The target was the sporulation-specific cell division protein SsgB from Nocardioides: MTQQPVPQQPMSQALSQELTLHCLDGRGRSLELAASFGYDPRDPYAVWITFPNPAGDVRWAMSRSTLRRGMTDPAGQGDLQAWPSIDEDGRAVVVLEFHSPDGRLVAQAHTDAVHQFLTRSLALVPAGTESDHLDLDGLVAALLGSAAQ

The starting design was a minibinder of 94 residues: KFYQSKESEKILSGLSKEQREKLKKQYLKEFKEYVEKYKKAEKEYNKIKDTGDEKEILRLELEMEYASMMIDHLEILIRAVGDENVKKYFKYNR

The two are predicted to dock like this:
Amino acid sequence: MTQQPVPQQPMSQALSQELTLHCLDGRGRSLELAASFGYDPRDPYAVWITFPNPAGDVRWAMSRSTLRRGMTDPAGQGDLQAWPSIDEDGRAVVVLEFHSPDGRLVAQAHTDAVHQFLTRSLALVPAGTESDHLDLDGLVAALLGSAAQ
Amino acid sequence: KFYQSKESEKILSGLSKEQREKLKKQYLKEFKEYVEKYKKAEKEYNKIKDTGDEKEILRLELEMEYASMMIDHLEILIRAVGDENVKKYFKYNR
Repeated sequence: MTQQPVPQQPMSQALSQELTLHCLDGRGRSLELAASFGYDPRDPYAVWITFPNPAGDVRWAMSRSTLRRGMTDPAGQGDLQAWPSIDEDGRAVVVLEFHSPDGRLVAQAHTDAVHQFLTRSLALVPAGTESDHLDLDGLVAALLGSAAQ
Repeated sequence: KFYQSKESEKILSGLSKEQREKLKKQYLKEFKEYVEKYKKAEKEYNKIKDTGDEKEILRLELEMEYASMMIDHLEILIRAVGDENVKKYFKYNR
């Protein structure tokens, strides 16, 4: 999971939305973290979730279809999973679970905020049209630019 | 079934009778609101579905989908808060 090199773009083409996530530590205590959900049509299958950190932001990429399915049913495998739940006040949330070699993060985002973000991303690139937005020449150039070329 | 989360079951199982009644009222209010949102979006969708802007049609379809999801979600929660055996409303398909 790496940050995509992104040329300067008009603000109206890429999407960023701040969400407050409620994270649970190992003792069940709730912590609020500010996070940024991002969507770039040039990477049309992925959603980016960025956690600010003084030592450098931590970024995760999740399949947009996984996040969307996680609104209604458990979705995802391995490092990134999503499923519907309620918070301690009974309000609808989507639970996001992130695994890395260094730990596990379980966070809750309010369902209406995730829905708003997904709706905005789907207005940019409707589901099922993602391949129309791939930069195939850019993808091939990136693959050929690896050290193995 | 929208919920397969043990966290939801745990939260609801731990509520007092008074807390359940308060939450049931909140869910019923939200349920009515989402039914109205669905109806409004459906009405607008039917006006424009054959001739309208594709982005607006998509927006309305997504609004109906979300409202439908929330209606189903709230129906399950309303039943769950009204029954001491909460587990039967969150049992998983295996």

The site had two main parts. The binder's N-terminal region and second helix lay against target strand residues S85, I86 and G90, while its third helix crossed a helical surface that included target R68, M71, H115 and L122. All structures were computed, and each mutation's effect was inferred from those predictions rather than measured.

## Candidate 1: positions 5, 8 and 58

Three binder mutations came together: S to F at position 5, S to K at position 8 and L to K at position 58. Both serines had hydrogen-bonded to target S85, S8 had also engaged target I86, and L58 had touched target P126. The candidate greatly underperformed the starting design in silico, leaving that design the incumbent. No reliable pose emerged, and no single mutation could be blamed.

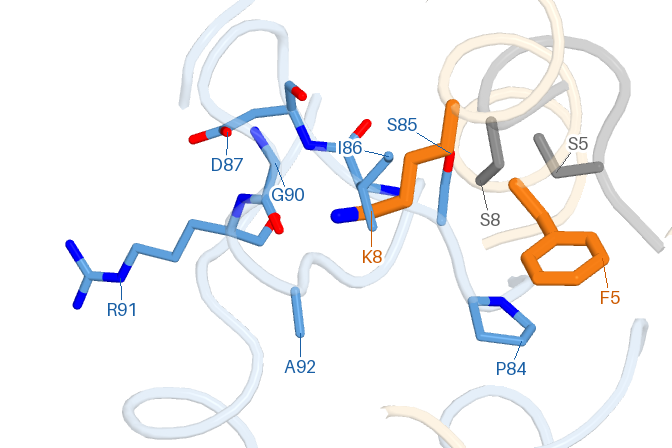
S to F at position 5 and S to K at position 8 are overlaid on the earlier pose near target S85 and I86, with old side chains gray, new ones orange and target residues blue. Throughout, dashed lines are the polar contacts of just the one model drawn; the text counts only contacts that most of the models share.

## Candidate 2: position 26

Q to R at position 26 replaced a second-helix residue with no persistent target contact. This candidate outperformed the incumbent in silico and succeeded it. The arginine hydrogen-bonded to the backbone of target D89 and G90, probably because its longer side chain could reach their carbonyl oxygens.

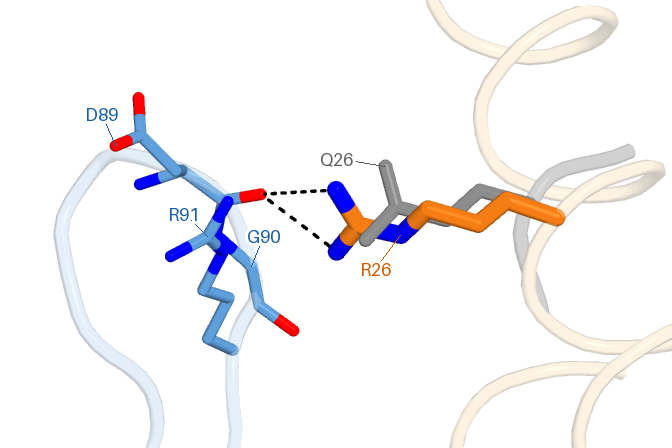
Q to R at position 26 appears beside target D89, G90 and R91.

## Candidate 3: position 11

I to F at position 11 altered a first-helix residue resting against target I86 and E88. It underperformed severely in silico, and the binder could not be confidently placed. The rigid ring may have been too large for the space.

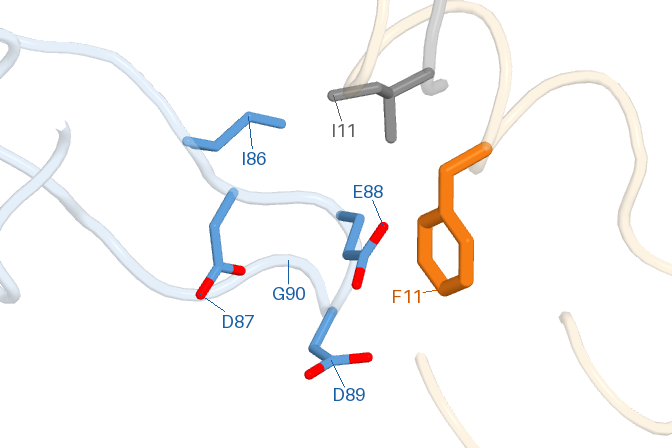
I to F at position 11 appears beside target I86 and E88.

## Candidate 4: positions 2, 26 and 94

This candidate combined F to M at position 2, R to E at position 26 and R to S at position 94. F2 had grazed target P84 and S85, R26 had bonded to target D89 and G90, and R94 had engaged target Q81 and W83. In silico it underperformed by a wide margin, with no dependable pose. Glutamate cannot replace arginine as a hydrogen-bond donor and might have repelled target D89, although its effect was not isolated.

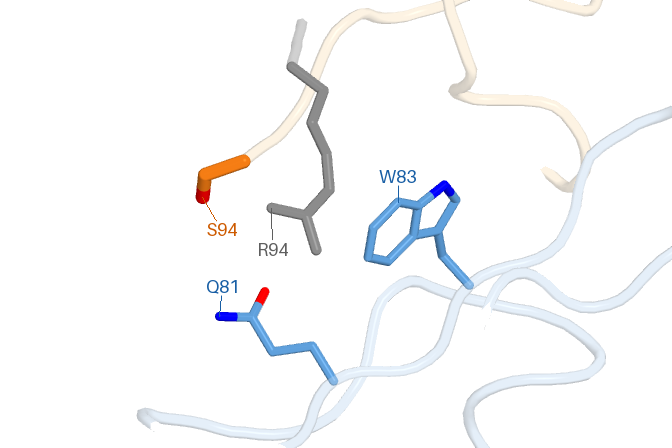
R to S at position 94 is overlaid on the earlier pose near target Q81 and W83.

## Candidate 5: position 12

L to F at position 12 changed another residue in contact with target I86. The result greatly underperformed in silico and left the binder's placement uncertain. As at position 11, an aromatic ring probably fitted less well than a branched aliphatic chain.

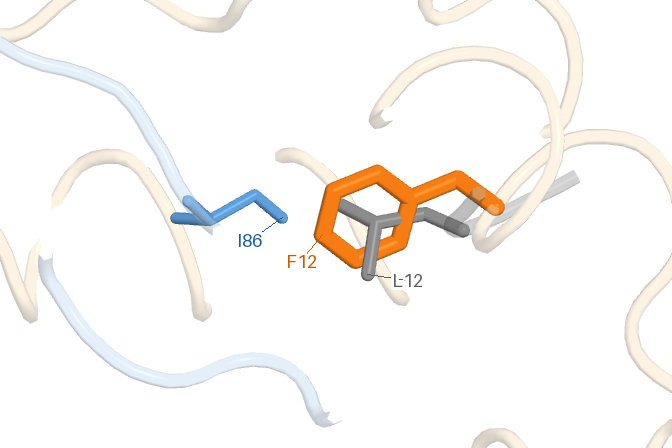
L to F at position 12 appears beside target I86.

## Candidate 6: positions 8, 18 and 54

S to A at position 8 accompanied E to K at positions 18 and 54. The serine had hydrogen-bonded to target S85 and touched target I86, whereas neither glutamate had a steady target partner. The candidate far outperformed the incumbent in silico, and all three mutations were kept. A8 retained only the contact with target I86, and the lysines made none that lasted. Alanine may have stabilized the helix, or the charge reversals may have helped indirectly; their contributions could not be separated.

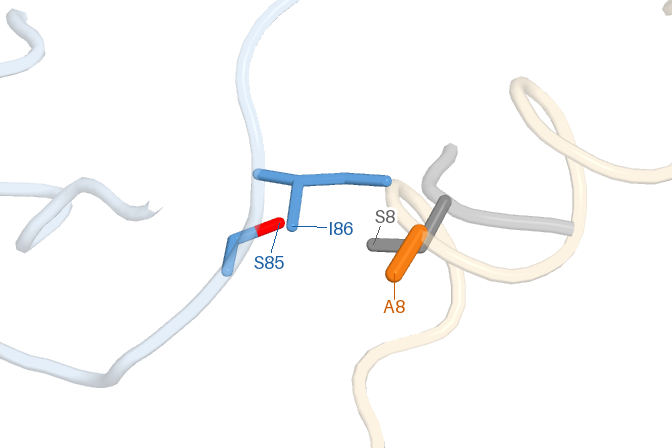
S to A at position 8 appears beside target S85 and I86.

## Candidate 7: position 66

Y to N at position 66 removed a third-helix side chain that lay against target M71, T111, D112 and H115 and hydrogen-bonded to the D112 backbone. It underperformed heavily in silico, yielding no credible pose. Asparagine presumably lacked both the ring's packing surface and the hydroxyl's reach.

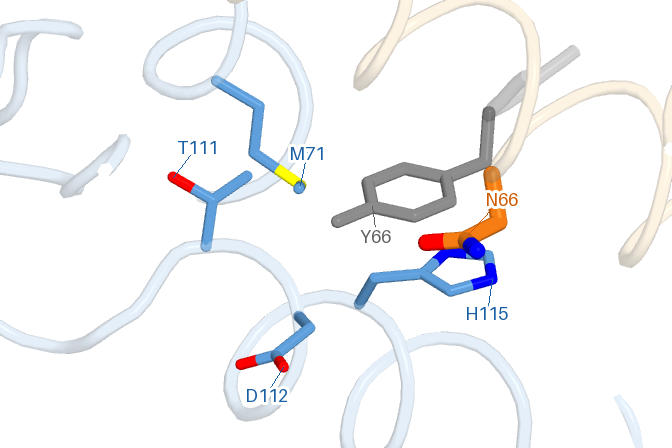
Y to N at position 66 is overlaid on the earlier pose near target M71, T111, D112 and H115.

## Candidate 8: position 31

F to H at position 31 changed a second-helix residue without consistent target contact. Having outperformed in silico, the candidate became the incumbent. The histidine also stayed off the target, but hydrogen bonds appeared from binder Y3 and H73 to the backbones of target S85 and T72, respectively, and from binder Q4 to target D73. A subtle repacking of the binder may have been responsible.

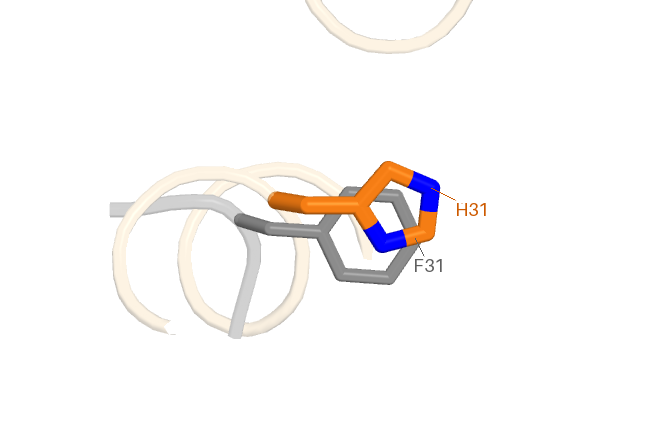
F to H at position 31 is shown with no target residue close enough to draw.

## Candidate 9: position 5

S to A at position 5 deleted a hydroxyl that bonded to target S85. The candidate underperformed in silico. Alanine held no stable target contact, and binder Q4 and H73 lost their recently gained bonds, suggesting that serine helped anchor the N-terminal loop.

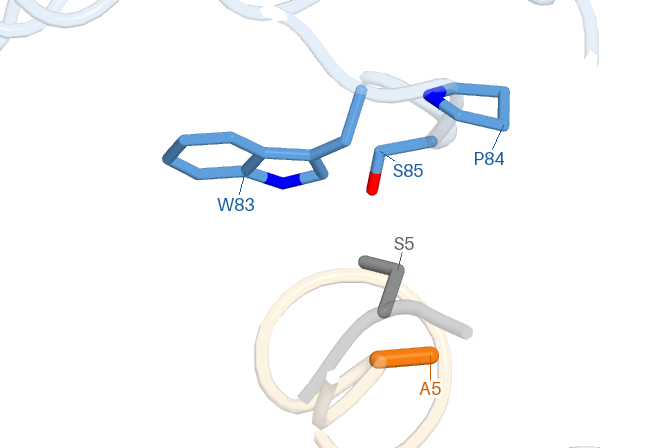
S to A at position 5 appears near target P84 and S85.

## Candidate 10: position 8

A to L at position 8 enlarged a side chain facing target I86. In silico, this greatly underperformed the incumbent. Leucine still touched target I86, but binder Y3 lost its hold on target S85. The added bulk probably displaced the neighbouring loop.

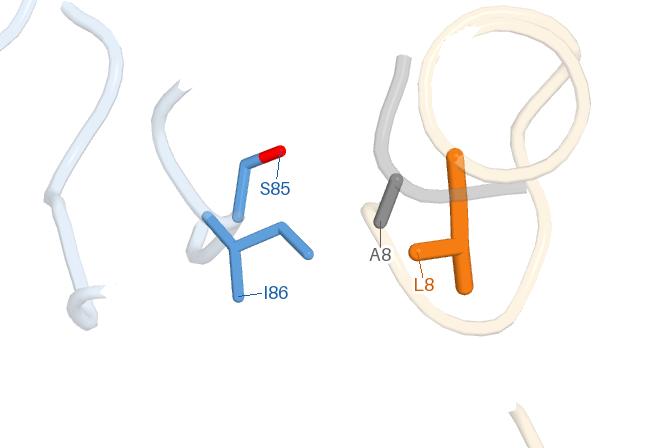
A to L at position 8 appears beside target S85 and I86.

## Candidate 11: position 7

E to F at position 7 replaced a glutamate that lay against target W83 and hydrogen-bonded to it. The mutant underperformed in silico. Phenylalanine met target L24 instead, a nonpolar contact that apparently did not compensate for the lost bond.

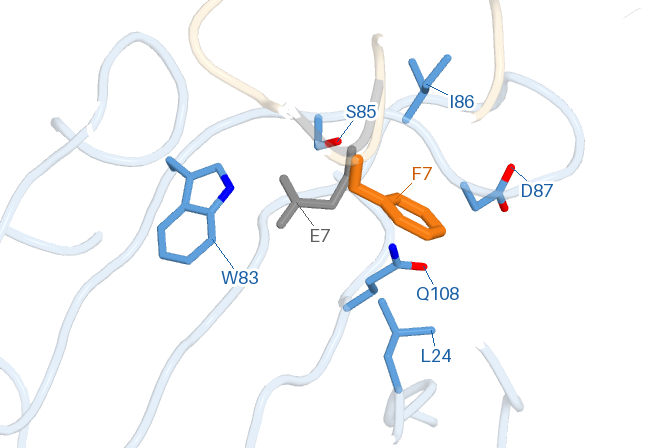
E to F at position 7 appears with target L24 and W83.

## Candidate 12: positions 3, 26 and 77

The mutations were Y to L at position 3, R to Y at position 26 and L to V at position 77. Y3 had engaged target P84 and S85, R26 had bonded to target D89 and G90, and L77 had brushed target I86. Together they underperformed severely in silico, and no trustworthy pose was found. Disturbing two backbone anchors at once was a plausible but unproven cause.

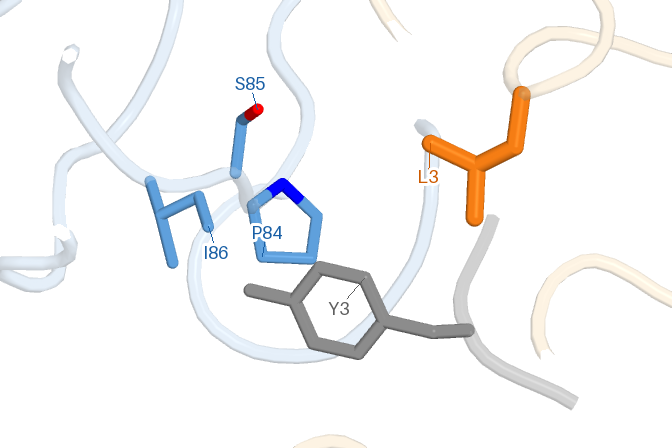
Y to L at position 3 is overlaid on the earlier pose near target P84 and S85.

## Candidate 13: position 11

I to N at position 11 put a polar group where isoleucine had touched target I86 and D87. It underperformed by a large margin in silico. Asparagine hydrogen-bonded to both residues' backbones, but binder Q4, Y66 and H73 lost their bonds. Taken with candidate 3, this suggested a need for both nonpolar character and the proper size.

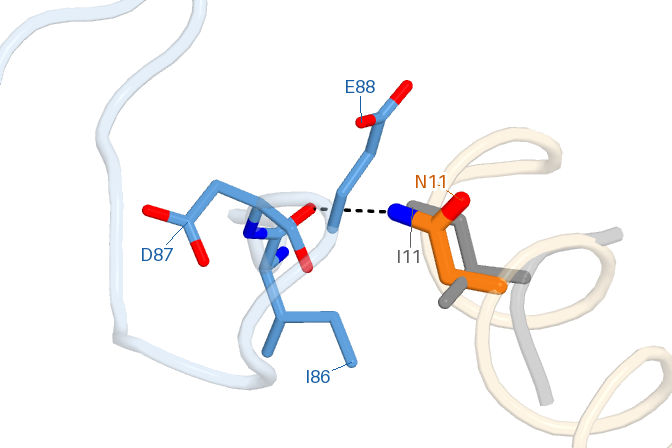
I to N at position 11 appears beside target I86 and D87.

## Candidate 14: position 7

E to M at position 7 substituted a flexible nonpolar chain for the glutamate bonded to target W83. This candidate underperformed in silico. Methionine settled against target V95 and, like phenylalanine, gave up the tryptophan, implying that a good hydrogen-bond acceptor mattered here.

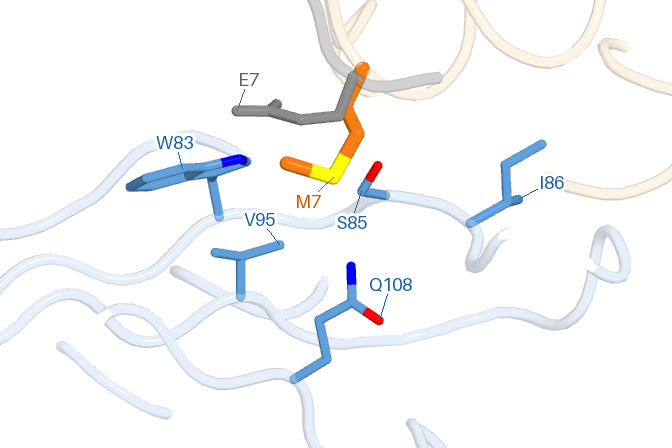
E to M at position 7 appears with target W83 and V95.

## Candidate 15: position 94

R to N at position 94 shortened the last residue, which had hydrogen-bonded to target Q81 and leaned on target W83. The candidate roughly matched the incumbent in silico and was not adopted. Asparagine kept neither contact, so these terminal interactions probably contributed little.

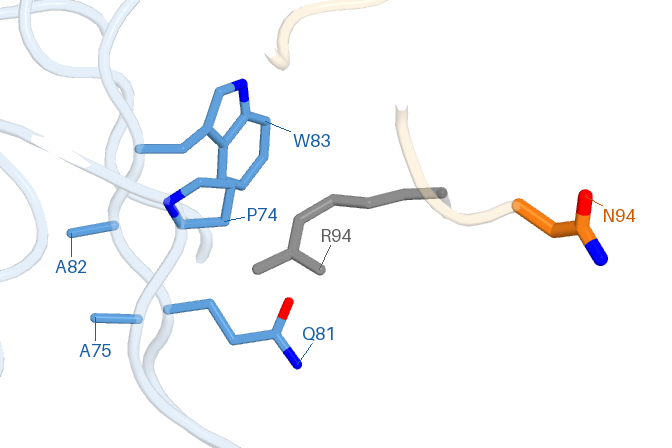
R to N at position 94 appears near target Q81 and W83.

## Candidate 16: position 65

E to K at position 65 reversed the charge of a residue salt-bridged to target R68. The mutant underperformed sharply in silico. Lysine found no steady partner, and the binder's N-terminal contacts shifted. Attraction to the arginine had probably become repulsion.

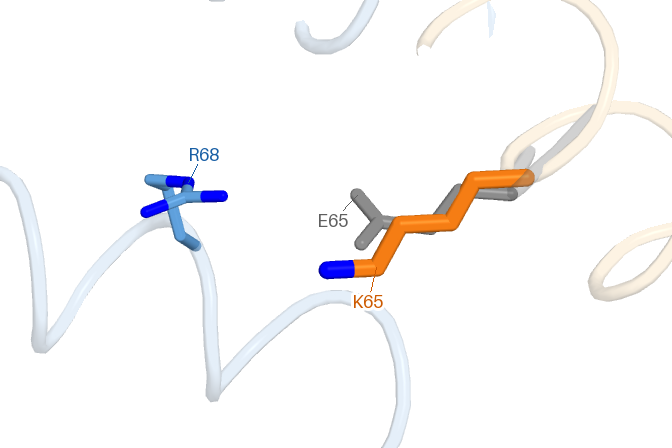
E to K at position 65 appears near target R68.

## Candidate 17: positions 3, 5 and 69

Y to F at position 3 joined S to Y at position 5 and M to I at position 69. Y3 and S5 had hydrogen-bonded to target S85, while M69 had spanned target M71 and T72. The combination underperformed in silico. F3 disengaged, Y5 touched target S85 without bonding, and I69 reached only target T72. Any of these losses could have contributed.

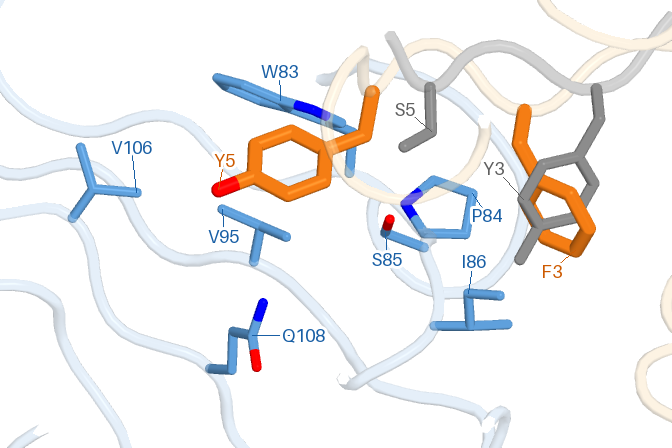
S to Y at position 5 and Y to F at position 3 appear near target W83, P84 and S85.

## Candidate 18: position 23

L to Q at position 23 changed a residue that only skimmed target D89 and G90. It underperformed the incumbent in silico. Glutamine bonded to the backbone of target D89, but binder Y3, Q4 and E7 lost their hydrogen bonds, perhaps outweighing that gain.

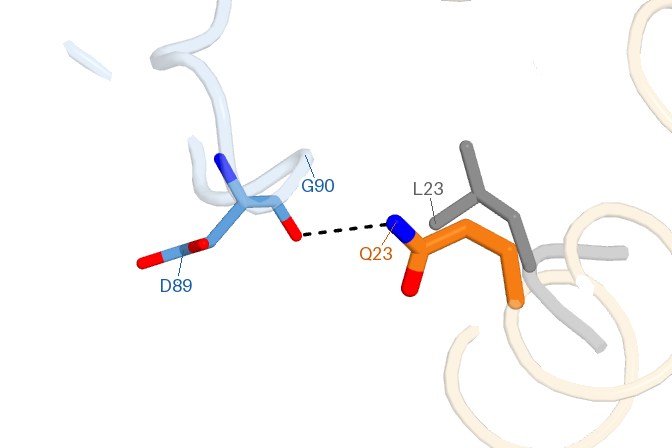
L to Q at position 23 appears beside target D89 and G90.

## The resulting design

The best design was candidate 8, which far outperformed the start in silico. It carried S to A at position 8, E to K at positions 18 and 54, Q to R at position 26 and F to H at position 31.

Its sequence was: KFYQSKEAEKILSGLSKKQREKLKKRYLKEHKEYVEKYKKAEKEYNKIKDTGDKKEILRLELEMEYASMMIDHLEILIRAVGDENVKKYFKYNR

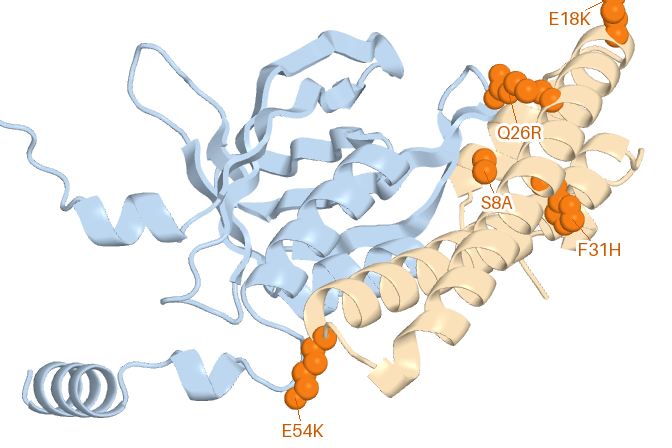
The final complex shows the target in pale blue and the binder in pale orange, with side chains that differ from the start as orange spheres.

Around target I86, the predictions favored a small residue at binder position 8 and branched aliphatic residues at 11 and 12. Greater bulk at any of these, or asparagine at 11, was strongly disfavored. Flanking this patch, they favored hydrogen-bonding side chains: serine at 5 for target S85, glutamate at 7 for target W83 and arginine at 26 for the backbone of target D89 and G90.

On the helical surface, the predictions favored an acid at position 65 opposite target R68 and tyrosine at 66 against target M71 and H115; reversing that charge or replacing that ring with a short polar group was costly. Histidine at 31 appeared to help indirectly, whereas arginine at 94 seemed dispensable. New hydrogen bonds, as at 11 and 23, were not favored when established ones were lost elsewhere.